# A nanobody against a putative Wolbachia addiction module toxin

The surface this nanobody covered on a putative addiction module toxin from an unclassified Wolbachia combined strands, loops and a helical stretch, with hydrophobic side chains lying among charged ones. All structures and outcomes here were computed, with binding judged from predicted interfaces and never measured.

Target sequence, possibly a single domain: MEPKEYKIKFLESVDKKDLPRIPKKERETIKKAIAERLKTDPANRGEALRYGLKGYRRLKVGKCRVVYQINVIQYLVTVVSIKYRKDVYKKKIKSV

Starting nanobody: EVQLVESGGGLVQAGGSLRLSCVASGISIRDHALAWYRQPPGNERDWVATITDDITNYADSVKGRFTVSRDNAKNTLYLQMNSLEPEDTATYYCWDLTQDIWGQGTLVTVSS

Numbering is sequential along each chain and follows no antibody scheme. Mutations are always in the binder, and each variant was made from the running best and compared with it.

## D53W and Q99E

In CDR2, Asp53 formed a salt bridge with target Lys9, while Gln99 in CDR3 grazed target Lys17, Asp18 and Lys83. Predicted binding was reduced. The variant could not be placed reliably, though losing the salt bridge or adding a bulky indole may have contributed.

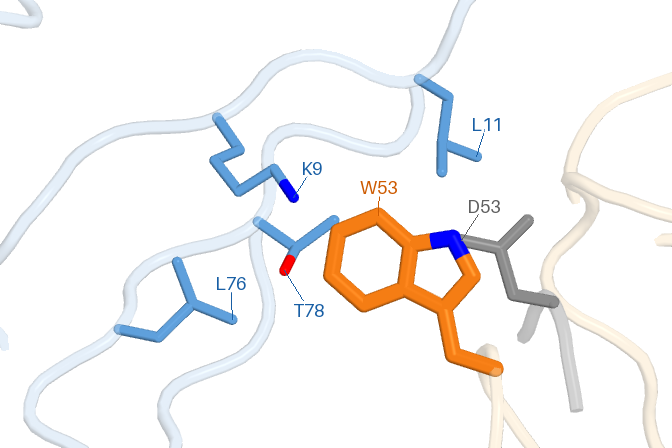
D53W near target Lys9 and Leu11, with the old side chain gray, the new one orange and target residues blue. Throughout, dashed lines are the polar contacts of just the one model drawn; the text follows the consensus of the predictions, so the two can differ.

## N57Y and Q99I

Asn57 in CDR2 brushed target Gln69, and Gln99 lay at the edge of the target's charged patch. The modelled interaction became much weaker. With no dependable pose, the cause stayed open, although isoleucine offers nothing to charged neighbours.

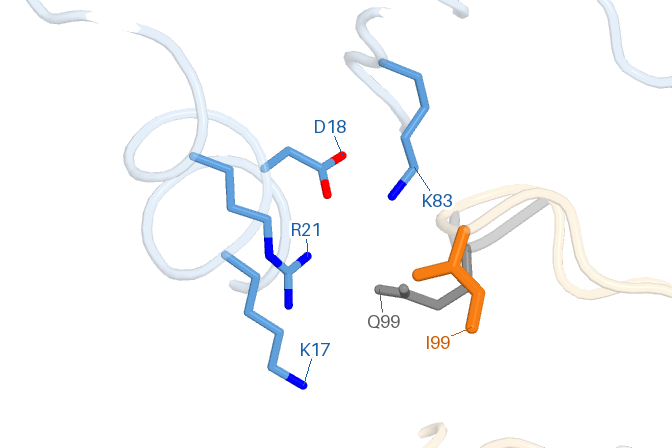
Q99I overlaid on the earlier pose, near target Lys17, Asp18 and Lys83.

## R30K and D31E

In CDR1, Arg30 paired with target Glu12, and Asp31 hydrogen-bonded to the backbone of target Glu12 and Ser13. Predicted binding was weaker, and the placement was uncertain. Both mutations preserved charge, so side-chain length or shape may have mattered.

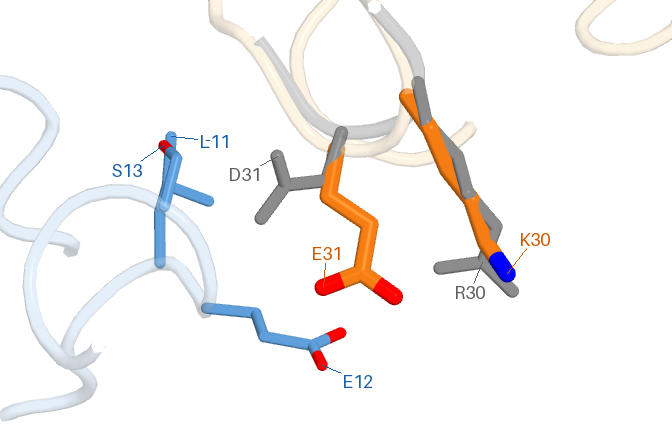
R30K and D31E beside target Glu12 and Ser13.

## T98S and Q99D

Thr98 in CDR3 hydrogen-bonded to the backbone of target Val80 and, through its own backbone, to target Ser81 and Lys83. Its neighbour Gln99 made only glancing contacts. Predicted binding improved greatly, making this the running best.

Ser98 kept those bonds, and Asp99 formed a salt bridge with Lys83 despite nearby target Asp18. Binder Ser28 and His32 gained hydrogen bonds to target Lys17, while Asp31 lost its bonds to the target backbone. The new charge pair plausibly helped, but neither mutation was tested alone.

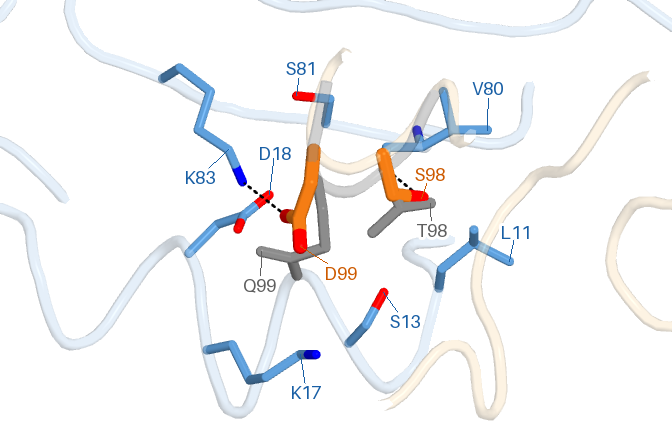
T98S and Q99D among target Lys17, Asp18, Val80, Ser81 and Lys83.

## R30K and D31K

Arg30 now just reached target Ser13. Asp31 rested against the similarly charged target Glu12 and made a backbone hydrogen bond to Ser13. The pair left predicted binding much weaker. Lys30 found no lasting partner, and Lys31 touched Glu12 without forming a salt bridge, so opposite charges were evidently not enough.

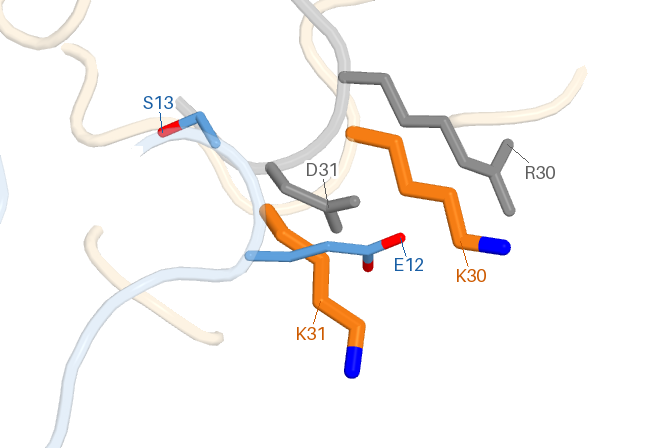
R30K and D31K near target Glu12 and Ser13.

## D31N and T50R

Asp31 sat against target Glu12, and Thr50 in CDR2 lightly touched target Leu53 and Tyr56. Predicted binding fell sharply, and no trustworthy pose emerged. A long, charged arginine may have suited that hydrophobic spot poorly, though Asn31 could also have been responsible.

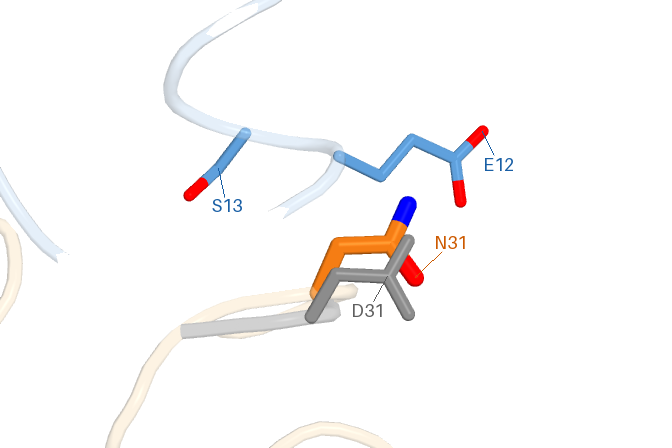
D31N beside target Glu12 and Ser13.

## L97H and D99Y

Leu97 in CDR3 lay against target Leu53 and Tyr56, while Asp99 paired with target Lys83. The modelled interaction weakened greatly. The binder shifted, His97 met target Val80, and Tyr99 had no consistent contact. Giving up hydrophobic packing and a salt bridge together probably explained the loss.

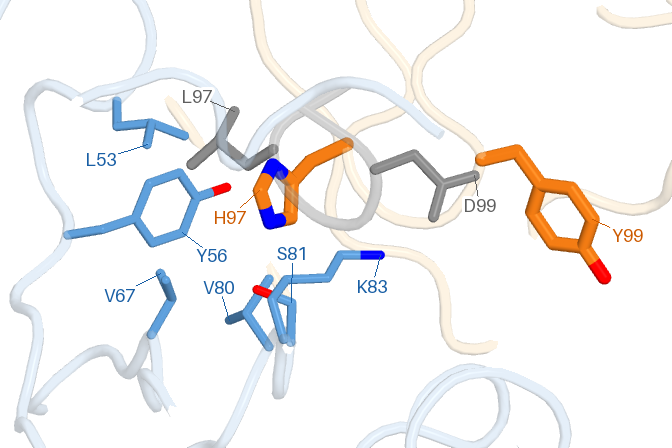
L97H and D99Y with target Leu53, Tyr56, Val80 and Lys83.

## T50V and L97I

Thr50 skimmed target Leu53 and Tyr56, the same pair that Leu97 rested on. Predicted binding was stronger, and both mutations were carried forward. Val50 settled against both residues, Ile97 kept Tyr56, and binder Trp47 gained contact with target Lys54. Valine replaces threonine's hydroxyl with a methyl, which likely suited this nonpolar patch.

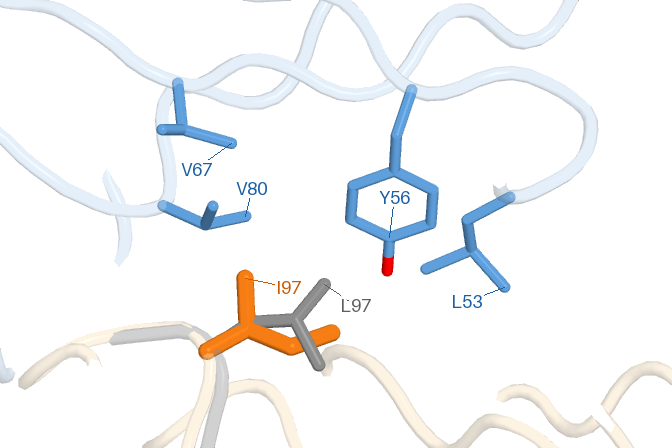
L97I near target Leu53, Tyr56, Val67 and Val80.

## S98M and D99E

Ser98 hydrogen-bonded to target Val80 and Ser81, and Asp99 sat near target Asp18. A large reduction in predicted binding followed. In a different pose, Met98 contacted target Arg65, Val67, Ser81 and Lys83, while Glu99 grazed target Arg65 and Arg85. The longer side chains may not have fitted the earlier arrangement.

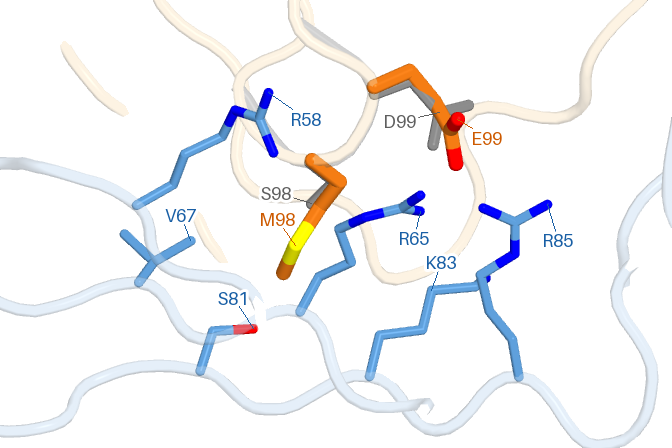
S98M and D99E near target Arg65, Lys83 and Arg85, with the old binder overlaid on the new pose.

## S28G and S98D

The backbone of Ser28 in CDR1 bonded to target Lys17, and Ser98 held the target strand at Val80 and Ser81. Predicted binding was far weaker. The binder docked differently, with Gly28 disengaged and Asp98 bonding to target Arg58 and Arg85. Unlike serine's hydroxyl, a carboxylate cannot donate a hydrogen bond to a backbone carbonyl, which may explain the move.

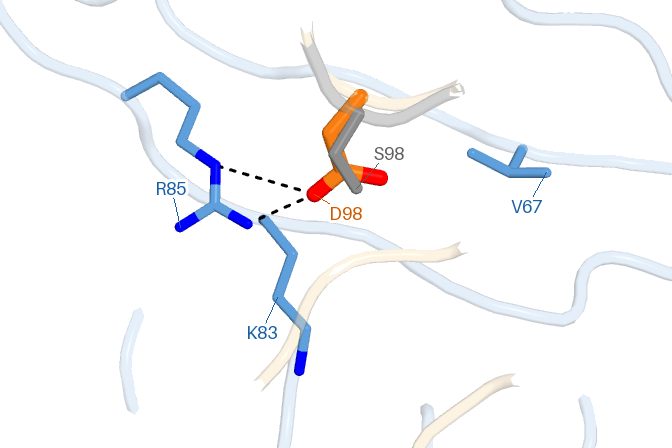
S98D near target Lys83 and Arg85, with the old binder overlaid on the new pose.

## S28I and V50T

Ser28 made its backbone bond to target Lys17, and Val50 nestled against target Leu53 and Tyr56. The modelled interaction got weaker. Ile28 had no stable contact, Thr50 only brushed the hydrophobic pair, and binder His32 lost Lys17. This was consistent with a preference for valine at 50, although Ile28 confounded the comparison.

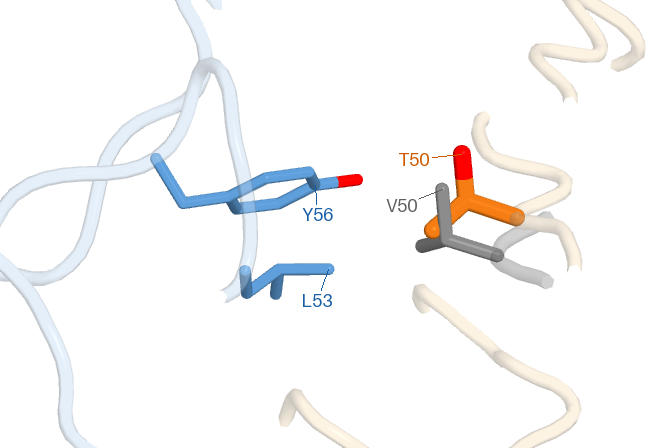
V50T beside target Leu53 and Tyr56.

## D53T and D99F

Asp53 paired with target Lys9 and touched target Leu11, while Asp99 remained near target Asp18. Predicted binding dropped steeply. The binder adopted another pose, with Thr53 against target Ser13 and Phe99 among target Arg65, Lys83, Tyr84 and Arg85. An aromatic ring may have been ill suited to the original charged site.

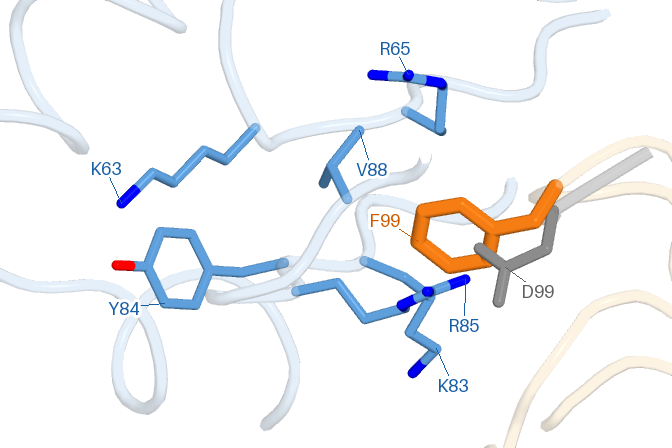
D99F among target Arg65, Lys83, Tyr84 and Arg85, with the old binder overlaid on the new pose.

## T52Q and D53N

Thr52 in CDR2 hydrogen-bonded to target Tyr56, and Asp53 contacted target Lys9 and Leu11. Predicted binding improved, and this variant became the running best. Gln52 kept the Tyr56 bond and added one to target Gln69, while Asn53 merely brushed Leu11. Glutamine's longer reach probably helped. The Lys9 salt bridge and binder Ser28's bond to target Lys17 both disappeared, so neither seemed essential.

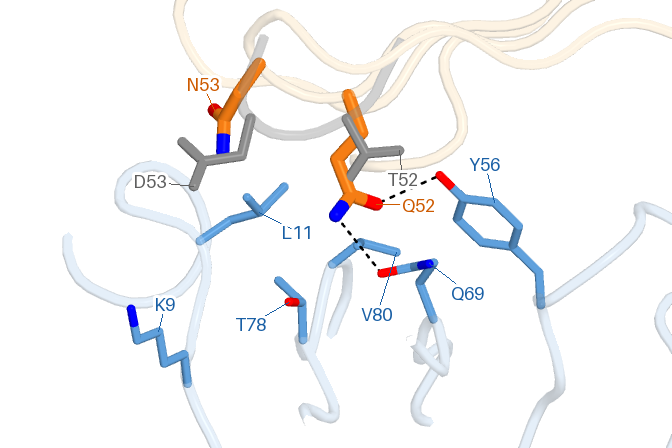
T52Q and D53N with target Lys9, Leu11, Tyr56 and Gln69.

## N57E and I101Y

Asn57 grazed target Lys54, and Ile101 in CDR3 had no regular partner. Predicted binding was essentially unchanged, so the running best stayed. Glu57 still only skimmed Lys54, and Tyr101 touched target Lys91. These contacts may have been too peripheral to matter.

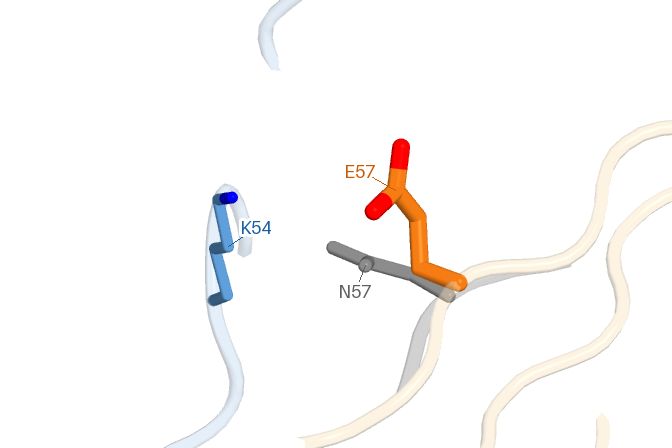
N57E beside target Lys54.

## H32N and Q52K

His32 in CDR1 hydrogen-bonded to target Lys17, and Gln52 linked target Tyr56 and Gln69. The modelled interaction was much weaker. The pose shifted, Asn32 bonded to target Lys83, and Lys52 lost both of glutamine's partners. Binder Asp99 also lost the salt bridges it had been making with Lys17 and Lys83, suggesting that the disruption spread between loops.

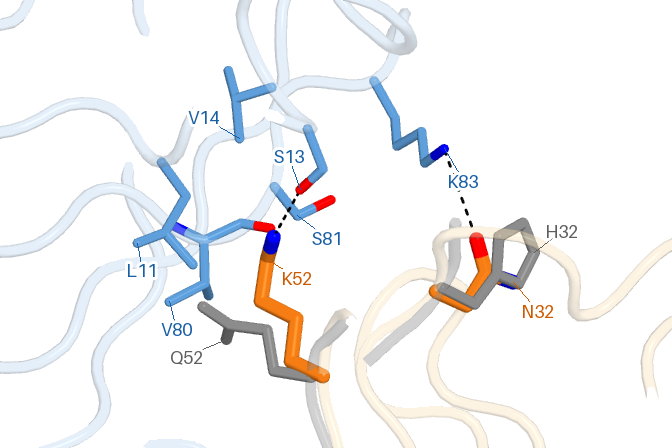
H32N and Q52K near target Ser13, Val80 and Lys83, with the old binder overlaid on the new pose.

## I97L and D99Q

Ile97 lightly touched the target's hydrophobic patch, including Leu53 and Tyr56, while Asp99 bridged target Lys17 and Lys83. Restoring the starting residues reduced predicted binding. Leu97 sat more firmly against the patch, but Gln99 only grazed Lys83. The lost salt bridges were the likelier cause.

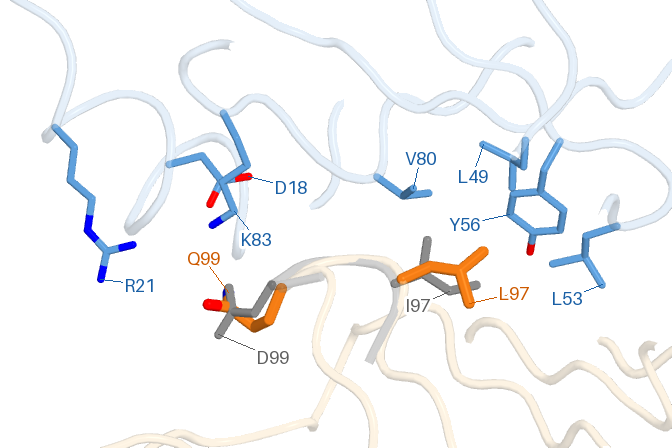
I97L and D99Q with target Leu53, Tyr56 and Lys83.

## R30S and D99F

Arg30 had no persistent contact by now, whereas Asp99 held target Lys17 and Lys83. Predicted binding was greatly reduced, with no reliable placement. Since phenylalanine cannot form salt bridges, suspicion fell mainly on position 99.

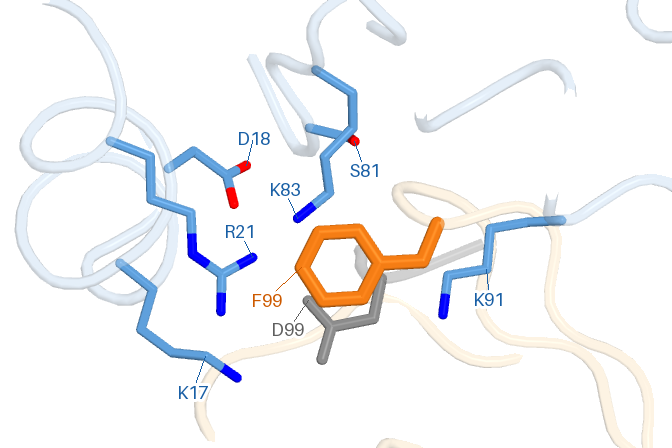
D99F overlaid on the earlier pose, near target Lys17, Asp18 and Lys83.

## A33I and S98Y

Ala33 in CDR1 rested on target Val80, whose backbone bonded to binder Ser98. The modelled interaction weakened sharply, and the pose was uncertain. Enlarging both small residues may have crowded the strand.

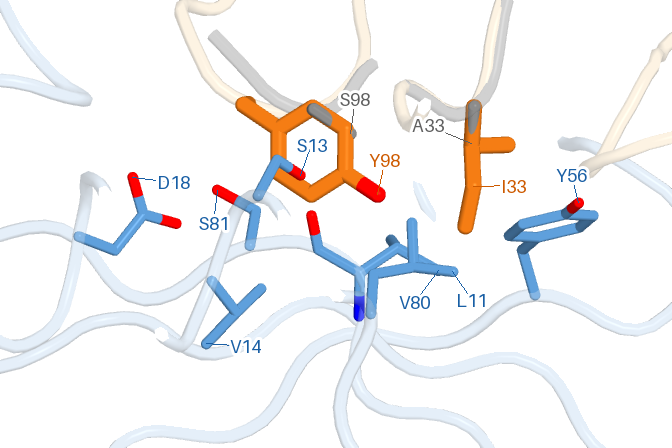
A33I and S98Y overlaid on the earlier pose, near target Val80 and Ser81.

## H32Q and S98R

His32 bonded to target Lys17, and Ser98 to target Val80 and Ser81. Predicted binding became far weaker. Arg98 kept the Val80 bond and paired with target Asp18, but lay close to the positive target Lys83. Gln32 and binder Asp99 both lacked the earlier links to Lys17, a loss that apparently outweighed the new salt bridge.

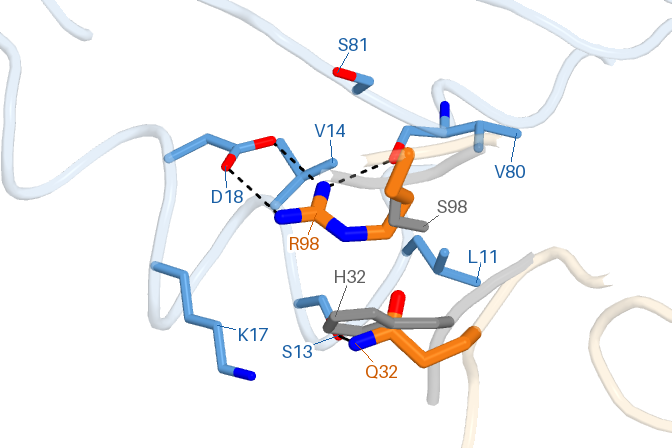
H32Q and S98R among target Ser13, Lys17, Asp18 and Val80.

## The final design

The overall best carried T50V, T52Q, D53N, L97I, T98S and Q99D. Its predicted binding was much stronger than that of the starting nanobody, and its interface was modelled with confidence.

Final sequence: EVQLVESGGGLVQAGGSLRLSCVASGISIRDHALAWYRQPPGNERDWVAVIQNDITNYADSVKGRFTVSRDNAKNTLYLQMNSLEPEDTATYYCWDISDDIWGQGTLVTVSS

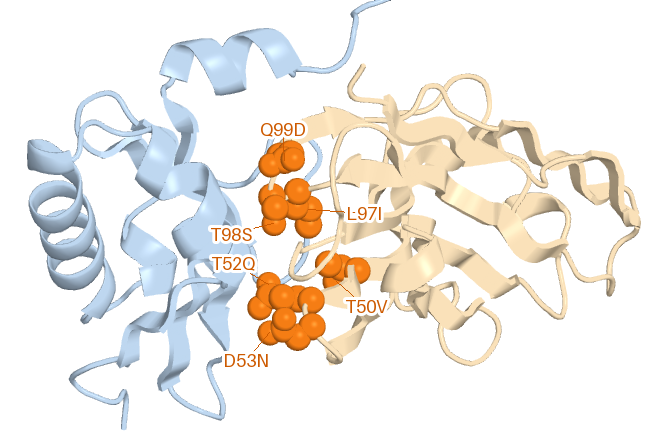
The final complex, with the target pale blue, the binder pale orange and side chains that differ from the start as orange spheres.

## What this target wants

Because mutations came in pairs, preferences at single positions remain inferences. In CDR3, the predictions favor a small hydroxyl side chain at 98, bonded to the target strand at Val80 and Ser81, and aspartate at 99, between target Lys17 and Lys83. In CDR1, they favor keeping Asp31 beside target Glu12 and Ser13, His32 at target Lys17, and the small Ala33 against target Val80.

Near target Leu53 and Tyr56, they favor aliphatic residues at 50 and 97, with glutamine at 52 reaching Tyr56 and target Gln69. The rest of the modelled interface came from binder residues that were never varied: Tyr37, Arg45 and Trp102 against target Tyr51, Trp47 against target Leu53 and Lys54, and Trp95 against target Leu49.

The predictions argue against bulky or charged residues at 98, hydrophobic ones at 99, and positive charge at 50 or 52. They also discourage replacing Asp31 merely because it sits near a like charge.